# Substitutions in a minibinder against inorganic diphosphatase

The target is an inorganic diphosphatase from Bacteroidota.

Target sequence: MMKRKPFALISFLLIVISACIRPQYDNFSSIGEDHYLRMVIETPAGNLNCVHFHPSSNSFIQGNAFQKPAPLNFGFIPSSNRSKSAQEFDPIRVMLLSNSKPSGTILKIIPIGMLQFAASGKQRVLILAVPADPSHRKSNINDEAAISMTEPSIFSILELWLKNYSAIPDVIIYGWADENITWNYILDVLRLKS

Starting minibinder: GLMSVEEVERLLTEMERLAAEVEAALDQGGRDPAALRRAWKQLEKPFFEYFLRLVLARTSPRAPDLSPGTQQRIEDIERTFARLRERYLAQ

Predicted complex (target, then binder):
């Protein structure tokens, strides 16, 4: 009888603490001990609006509407912020070829390529990736060669959407780097950051 | 990783030469598609290598200070590359 009241208060406090605790999304390592790259989902595939992570509030904020829904999931590699400014969040950004995933989903990915472009005169990159878990991939997409043979139009579709339907102004496409160049870029960013 | 000013300028000079070669091949109307593709790939490689290093340099305190003239050459080759890519893909 007496143990129930203290136990109930402790249990309630633990439940309340657990309900208030959420991960610090940008504090995850970019590459885990299992050697997989991670990403955090910002904008789910099919979303009508961009969604961006704000580190200061540790939250996902809805932004401007796209002219057409997002064709893939968008997000970032945690712990990859390249900006030296405390007021700028400039992580490595990723497009995930997968079914729609909610904002704040954290998953293991395999980078398969990188789009290089400019927006309003500023150079940008977007990593193209697939889920590391094969059960979450679209069939026949498990590396760069499989994409080229199975979905040859995906590159053109992504370029078209970015240029015309993303509401990003003044997009100039430079092209696609392969998987090896993509990995070298990611590792170089992570090395320079540390 | 990071490129010295001298390395940036050597790369810019090479890319400017290769861009002229691609433009000349494009002006021939694709009479030799294999030669055009080789010339394009020869330009594309150093452009992607340089572009990646430029993106990385935004985050490094050790990045070299480039003169305004060198900055203009960078902007010019980026515009030229984008224009040539559009022509190349239209083949």
């Amino acid at each position: 009888m007496m143990k129930r009241k203290p136990f109930a208060l402790i249990s309630f406090l633990l439940i309340v603490i657990s309900a208030c605790i959420r991960p610090q999304y940008d504090n995850f390592s970019s590459i885990g001990e299992d050697h997989y790259l991670r990403m955090v989902i910002e904008t789910p595939a099919g979303n009508l609006n961009c969604v961006h992570f704000h580190p200061s509030s540790n939250s996902f904020i809805q932004g401007n509407a796209f002219q057409k829904p997002a064709p893939l999931n968008f997000g970032f590699i945690p712990s990859s912020n390249r900006s030296k400014s405390a007021q700028e969040f400039d992580p490595i950004r990723v497009m995930l070829l997968s079914n729609s995933k909610p904002s704040g989903t954290i998953l293991k990915i395999i980078p398969i390529g990188m789009l290089q472009f400019a927006a309003s005169g500023k150079q940008r990159v977007l990593i193209l990736a697939v889920p590391a878990d094969p059960s979450h991939r679209k069939s026949n997409i498990n590396d760069e060669a499989a994409i080229s043979m199975t979905e040859p139009s995906i590159f053109s579709i992504l370029e078209l959407w970015l240029k015309n339907y993303s509401a990003i102004p003044d997009v100039i496409i430079y092209g696609w780097a392969d998987e090896n160049i993509t990995w070298n870029y990611i590792l170089d960013v992570l090395r320079l950051k540390s | 990783g990071l490129m010295s000013v001298e390395e940036v300028e050597r790369l810019l000079t090479e890319m400017e030469r290769l861009a002229a070669e691609v433009e000349a091949a494009l002006d021939q109307g694709g009479r030799d598609p294999a030669a055009l593709r080789r010339a394009w790939k020869q330009l594309e490689k150093p452009f992607f290598e340089y572009f990646l290093r430029l993106v990385l340099a935004r985050t490094s305190p050790r990045a070299p200070d480039l003169s305004p003239g060198t900055q203009q050459r960078i902007e010019d080759i980026e515009r030229t590359f984008a224009r040539l890519r559009e022509r190349y893909l239209a083949q």

All structures and binding outcomes here are predicted from models of the complex, and none is measured.

## F47R

What happens when arginine replaces F47 in the binder's helix 2?

Result: Predicted affinity is far lower. F47 rests against target Y174, and with arginine the model finds no reliable placement for the binder. A flexible, charged side chain probably cannot reproduce the packing between these rings. The starting sequence remains the working design.

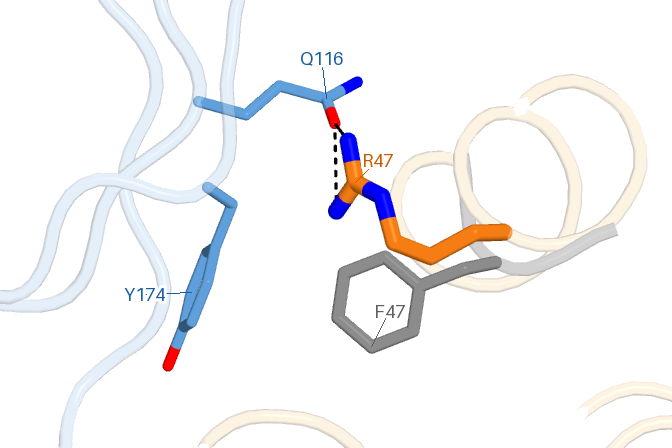
F47R near target Q116 and Y174, with the old side chain gray, the new one orange and target residues blue. Here and below, any dashes link polar atoms that lie close in one sampled model; the text counts only contacts that most of the models share.

## F81V

How does valine fare in place of F81, in helix 3?

Result: The mutant is a poorer predicted binder and is set aside. F81 also touches target Y174, which the shorter valine no longer steadily reaches. Binder F48 and R85 each lose an interaction with that tyrosine, suggesting that F81 helps seat the surrounding cluster.

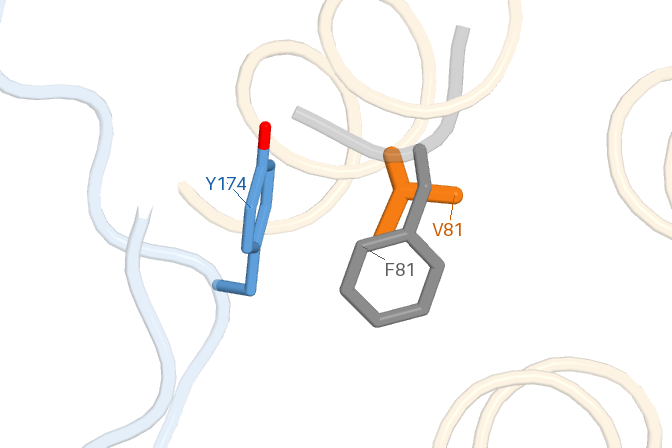
F81V beside target Y174.

## R85M

What does methionine do at R85, further along helix 3?

Result: The substitution is predicted to destabilize the complex severely, so R85 stays. The arginine forms a salt bridge with target E159, lies against target Y174 and hydrogen-bonds to its backbone. Methionine can supply neither polar interaction, which may explain why the mutant has no dependable docking position.

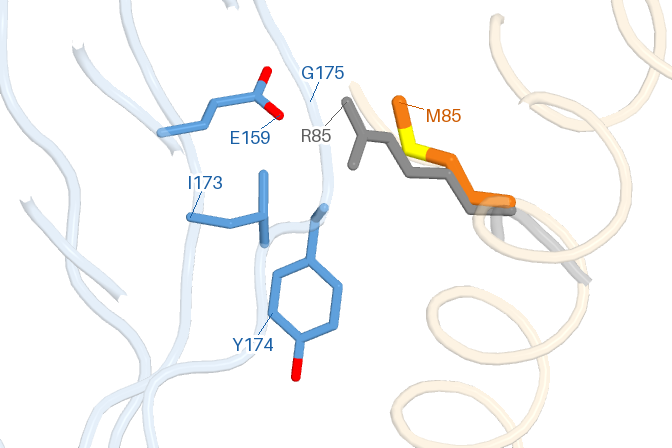
R85M overlaid on the working design's pose, with target E159, I173, Y174 and G175.

## T59Y

How does the design respond to tyrosine at T59, in helix 2?

Result: By the model, it is far less likely to bind, and threonine is retained. T59 sits against target R82. A large ring may crowd this spot, although the mutant's placement is too uncertain to tell.

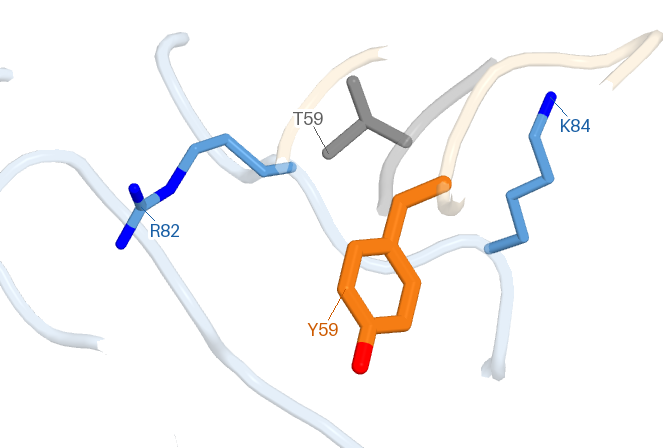
T59Y overlaid on the working design's pose, with target R82 and K84.

## F48N

What follows from exchanging F48, in helix 2, for asparagine?

Result: Predicted affinity is higher, and this mutant becomes the working design. Phenylalanine lies against target Q116, Y174 and G175, whereas asparagine hydrogen-bonds to Q116, a natural pairing of amides. Binder E78 also gains a hydrogen bond to target Y174. In this setting, the new bonds appear to outweigh the lost packing.

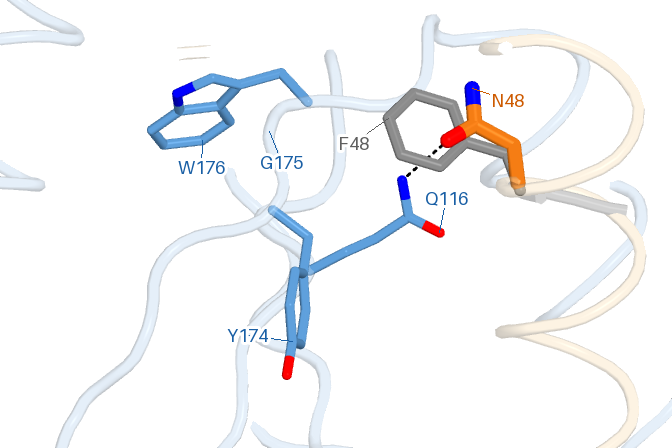
F48N among target Q116, Y174, G175 and W176.

## R58F/A82M

What if helix 2 takes phenylalanine at R58 while helix 3 takes methionine at A82?

Result: The pair is expected to hurt greatly and is dropped. R58 touches target K122 and hydrogen-bonds to the backbone of target Q123, while A82 meets target Y174. The mutant cannot be docked with confidence. The missing hydrogen-bond donor, the added bulk at 82, or both could be responsible.

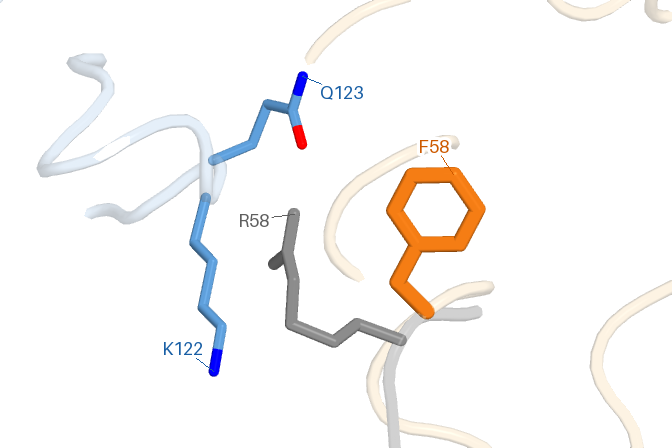
R58F near target K122 and Q123.

## F51V

How does valine compare with F51, in helix 2?

Result: The mutant is less likely to bind, by the model, so F51 stays. The ring spans target Q116, F117, Q123, R124 and Y174, of which valine keeps only Q123 and Y174. Binder N48 also switches to bonding target Q116 through its own backbone. Valine seems too small to cover this stretch of strands.

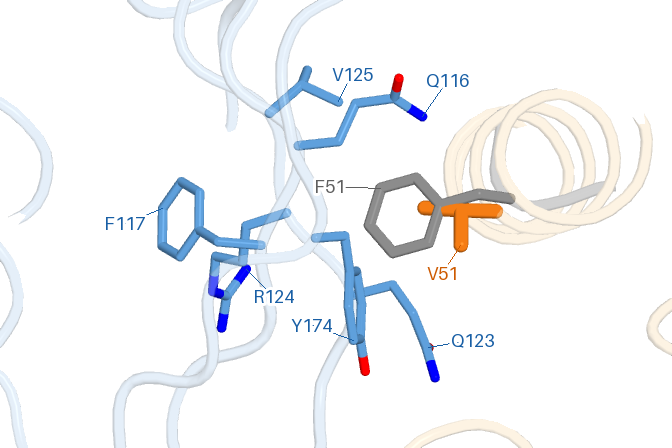
F51V with target Q116, F117, Q123, R124 and Y174.

## T13S

What is the effect of serine at T13, in helix 1?

Result: Predicted affinity is essentially unchanged, and the substitution is not kept. Neither side chain makes lasting contact with the target, which probably explains why removing a methyl group matters so little.

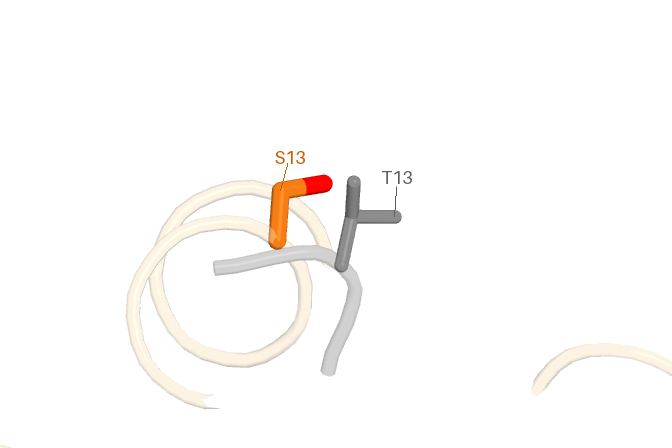
T13S, with no target residue near enough to draw.

## A82I

What happens with isoleucine at A82, in helix 3?

Result: This is a much poorer predicted binder, and alanine remains. Isoleucine keeps the contact with target Y174 and adds target I172. However, binder N48 loses its hydrogen bond to target Q116, and binder E86 its salt bridge with target K163. The branched side chain may wedge the surfaces out of alignment.

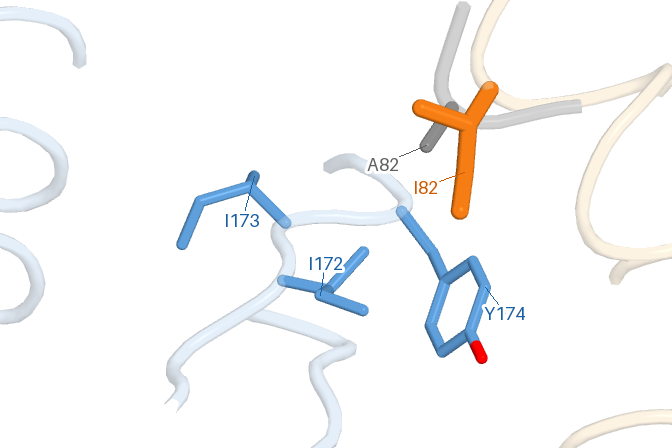
A82I beside target I172, I173 and Y174.

## R58T/R62H

How does threonine at R58 fare together with histidine at R62, in the following loop?

Result: The pair is predicted to destabilize the complex and is not adopted. Threonine gives up arginine's contacts with target K122 and Q123, and the bond from binder N48 to target Q116 disappears. Position 62 has no stable target contact either way, so R58T is the likelier cause, though it is not tested alone.

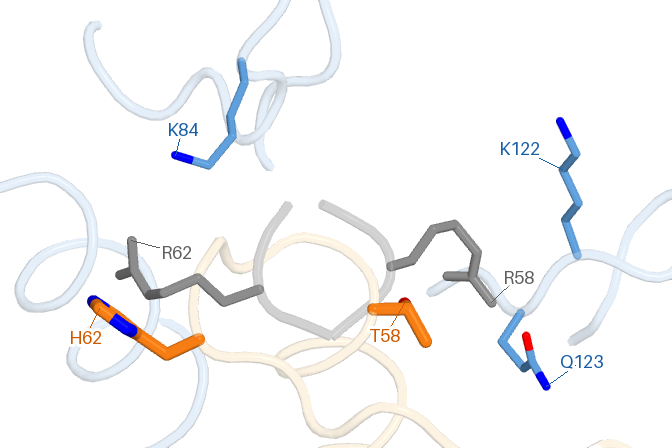
R58T/R62H with target K84, K122 and Q123.

## L52A

What does alanine do in place of L52, in helix 2?

Result: Predicted affinity is far higher, making this the new working design. Leucine presses on target M114, while alanine only grazes target M114, Q116, I181 and Y185. Binder N48 gains a hydrogen bond to the backbone of target W176. At the binder's N-terminus, the G1 backbone bonds to target D188 and L2 meets target L192.

Binder F51 and E78 give up some contacts in exchange. Leucine may simply be too bulky here, so that trimming it lets the binder settle into a better fit.

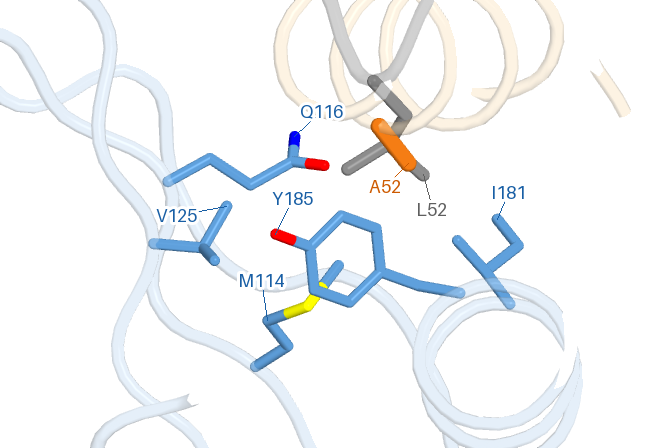
L52A among target M114, Q116, V125, I181 and Y185.

## F51H/T59E

What comes of histidine at F51 combined with glutamate at T59?

Result: These substitutions are expected to hurt, and neither is kept. H51 hydrogen-bonds to target Q116 and Q123, and E59 turns threonine's contact with target R82 into a salt bridge. Yet binder positions 51 and 55 both lose touch with target V125. The new bonds may not repay the lost packing and the cost of stripping water from polar groups, but the two effects cannot be separated.

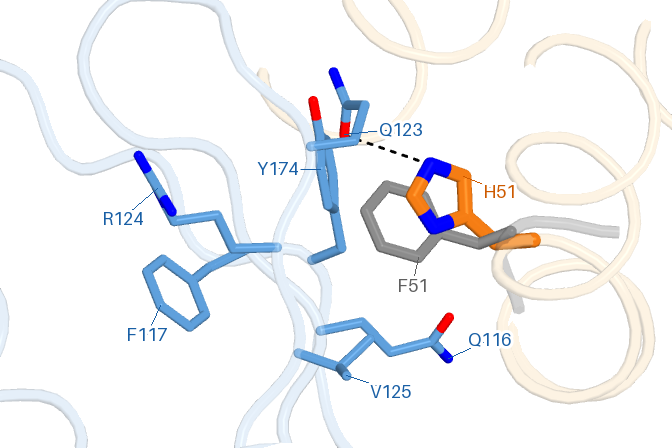
F51H with target Q116, Q123, V125 and Y174.

## F47W/E49W

How does helix 2 respond to tryptophan at both F47 and E49?

Result: The model makes this mutant much less likely to bind, so the working design stands. W47 still meets target Y174, position 49 shifts from target I181 to N184, and binder R53 gains a salt bridge with target D188. These contacts do not explain so large a drop.

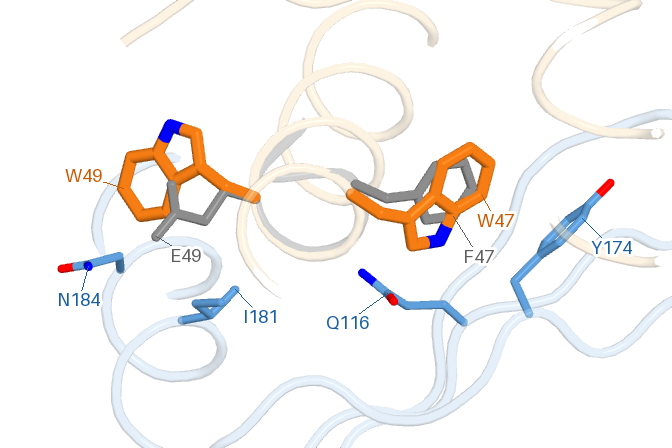
F47W/E49W near target Q116, Y174, I181 and N184.

## V55I/R85N

What if V55, in helix 2, becomes isoleucine and R85 becomes asparagine?

Result: Predicted affinity falls sharply, and the pair is discarded. V55 nestles against target Q123, V125 and Y185, and R85 pairs with target E159, but the mutant yields no trustworthy arrangement. Given R85M, losing the arginine is a plausible cause, while the effect of V55I remains unknown.

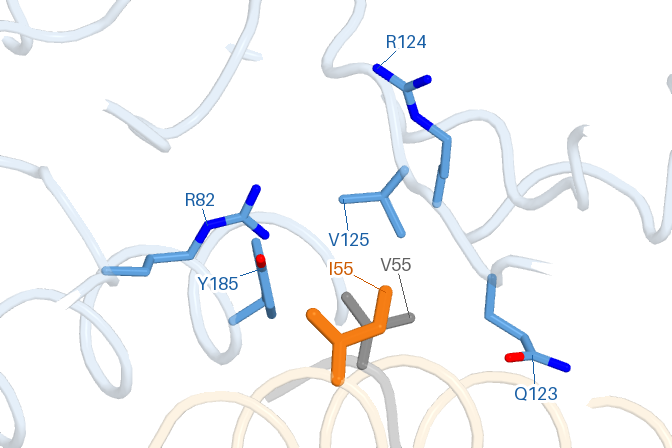
V55I among target R82, Q123, R124, V125 and Y185.

## L54N

How does asparagine compare with L54, in helix 2?

Result: The two designs are about equally likely to bind, by the model, and leucine stays. Its contact with target Q123 is lost while the other contacts hold, so it appears dispensable.

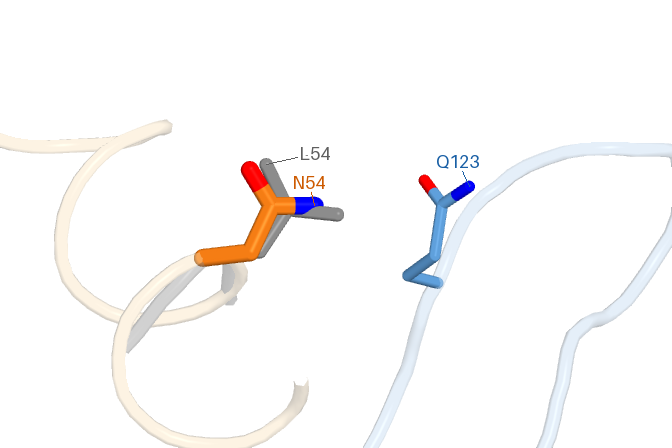
L54N beside target Q123.

## N48F/E78L

What happens when N48 returns to phenylalanine and E78, in helix 3, becomes leucine?

Result: The pair is predicted to stabilize the complex and enters the working design. F48 trades asparagine's side-chain hydrogen bonds for packing across target Q116 and Y174 through A177, and its backbone bonds to Q116. L78 lacks glutamate's hydrogen bond to target Q123 but still lies against Q123 and Y174. Binder T59 gains a hydrogen bond to target R82, and binder R85 one to the backbone of target Y174.

Since asparagine is favored at 48 in the earlier comparison, phenylalanine may fit better once A52 makes room. Alternatively, uncharged L78 may suit the tyrosine's surroundings well enough to carry the pair. No mutant distinguishes these explanations.

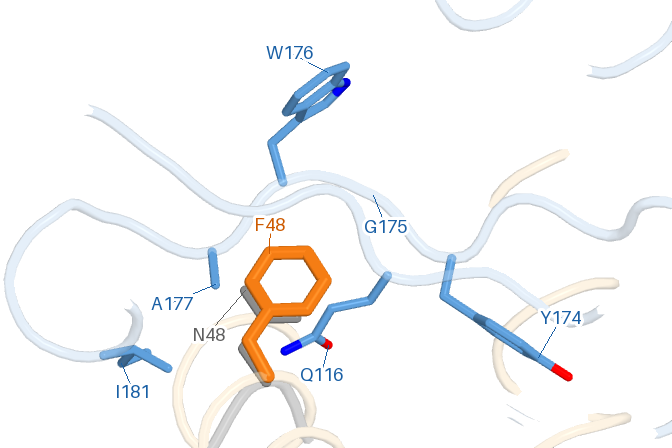
N48F with target Q116, Y174, G175, W176 and A177.

## L56S

What is the effect of serine at L56, in helix 2?

Result: It is expected neither to help nor to hurt appreciably, and leucine is retained. L56 touches target D188, V189 and L192, whereas serine touches target Y185. Leucine's reach along this target helix seems to add little.

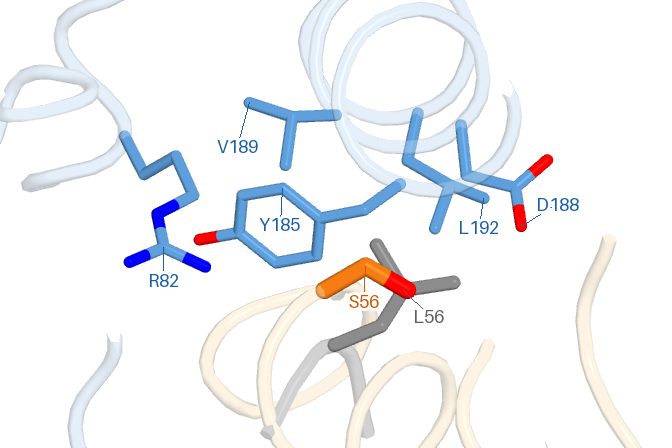
L56S near target R82, Y185, D188, V189 and L192.

## L52A/E78L: the final design

The best design is the one produced by N48F/E78L. With F48 restored, it differs from the start only by L52A/E78L. It is a far better predicted binder than the start, and its interface is modeled with confidence.

Final sequence: GLMSVEEVERLLTEMERLAAEVEAALDQGGRDPAALRRAWKQLEKPFFEYFARLVLARTSPRAPDLSPGTQQRIEDILRTFARLRERYLAQ

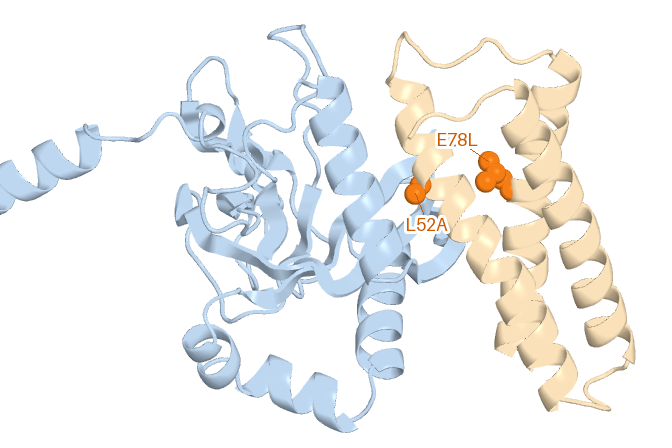
The whole final complex, with the target pale blue, the binder pale orange and the L52A/E78L side chains as orange spheres.

## What this target wants from a binder

The predictions favor a largely nonpolar cradle around target Y174, built from binder F47, F48, F51, L78, A82 and F81. Phenylalanine is preferred at 47, 51 and 81, while the choice at 48 is less settled. Binder R85 appears to anchor this cradle by reaching target E159 and the Y174 backbone. Binder R58, reaching target Q123, also seems worth keeping.

Small side chains are favored at other binder positions: alanine at 52 and 82, and threonine at 59. Positions 13, 54 and 56 tolerate the small polar replacements tried. The predictions argue against bulk at 52, 59 or 82, against shrinking the rings at 51 or 81, against arginine at 47, and against giving up R85.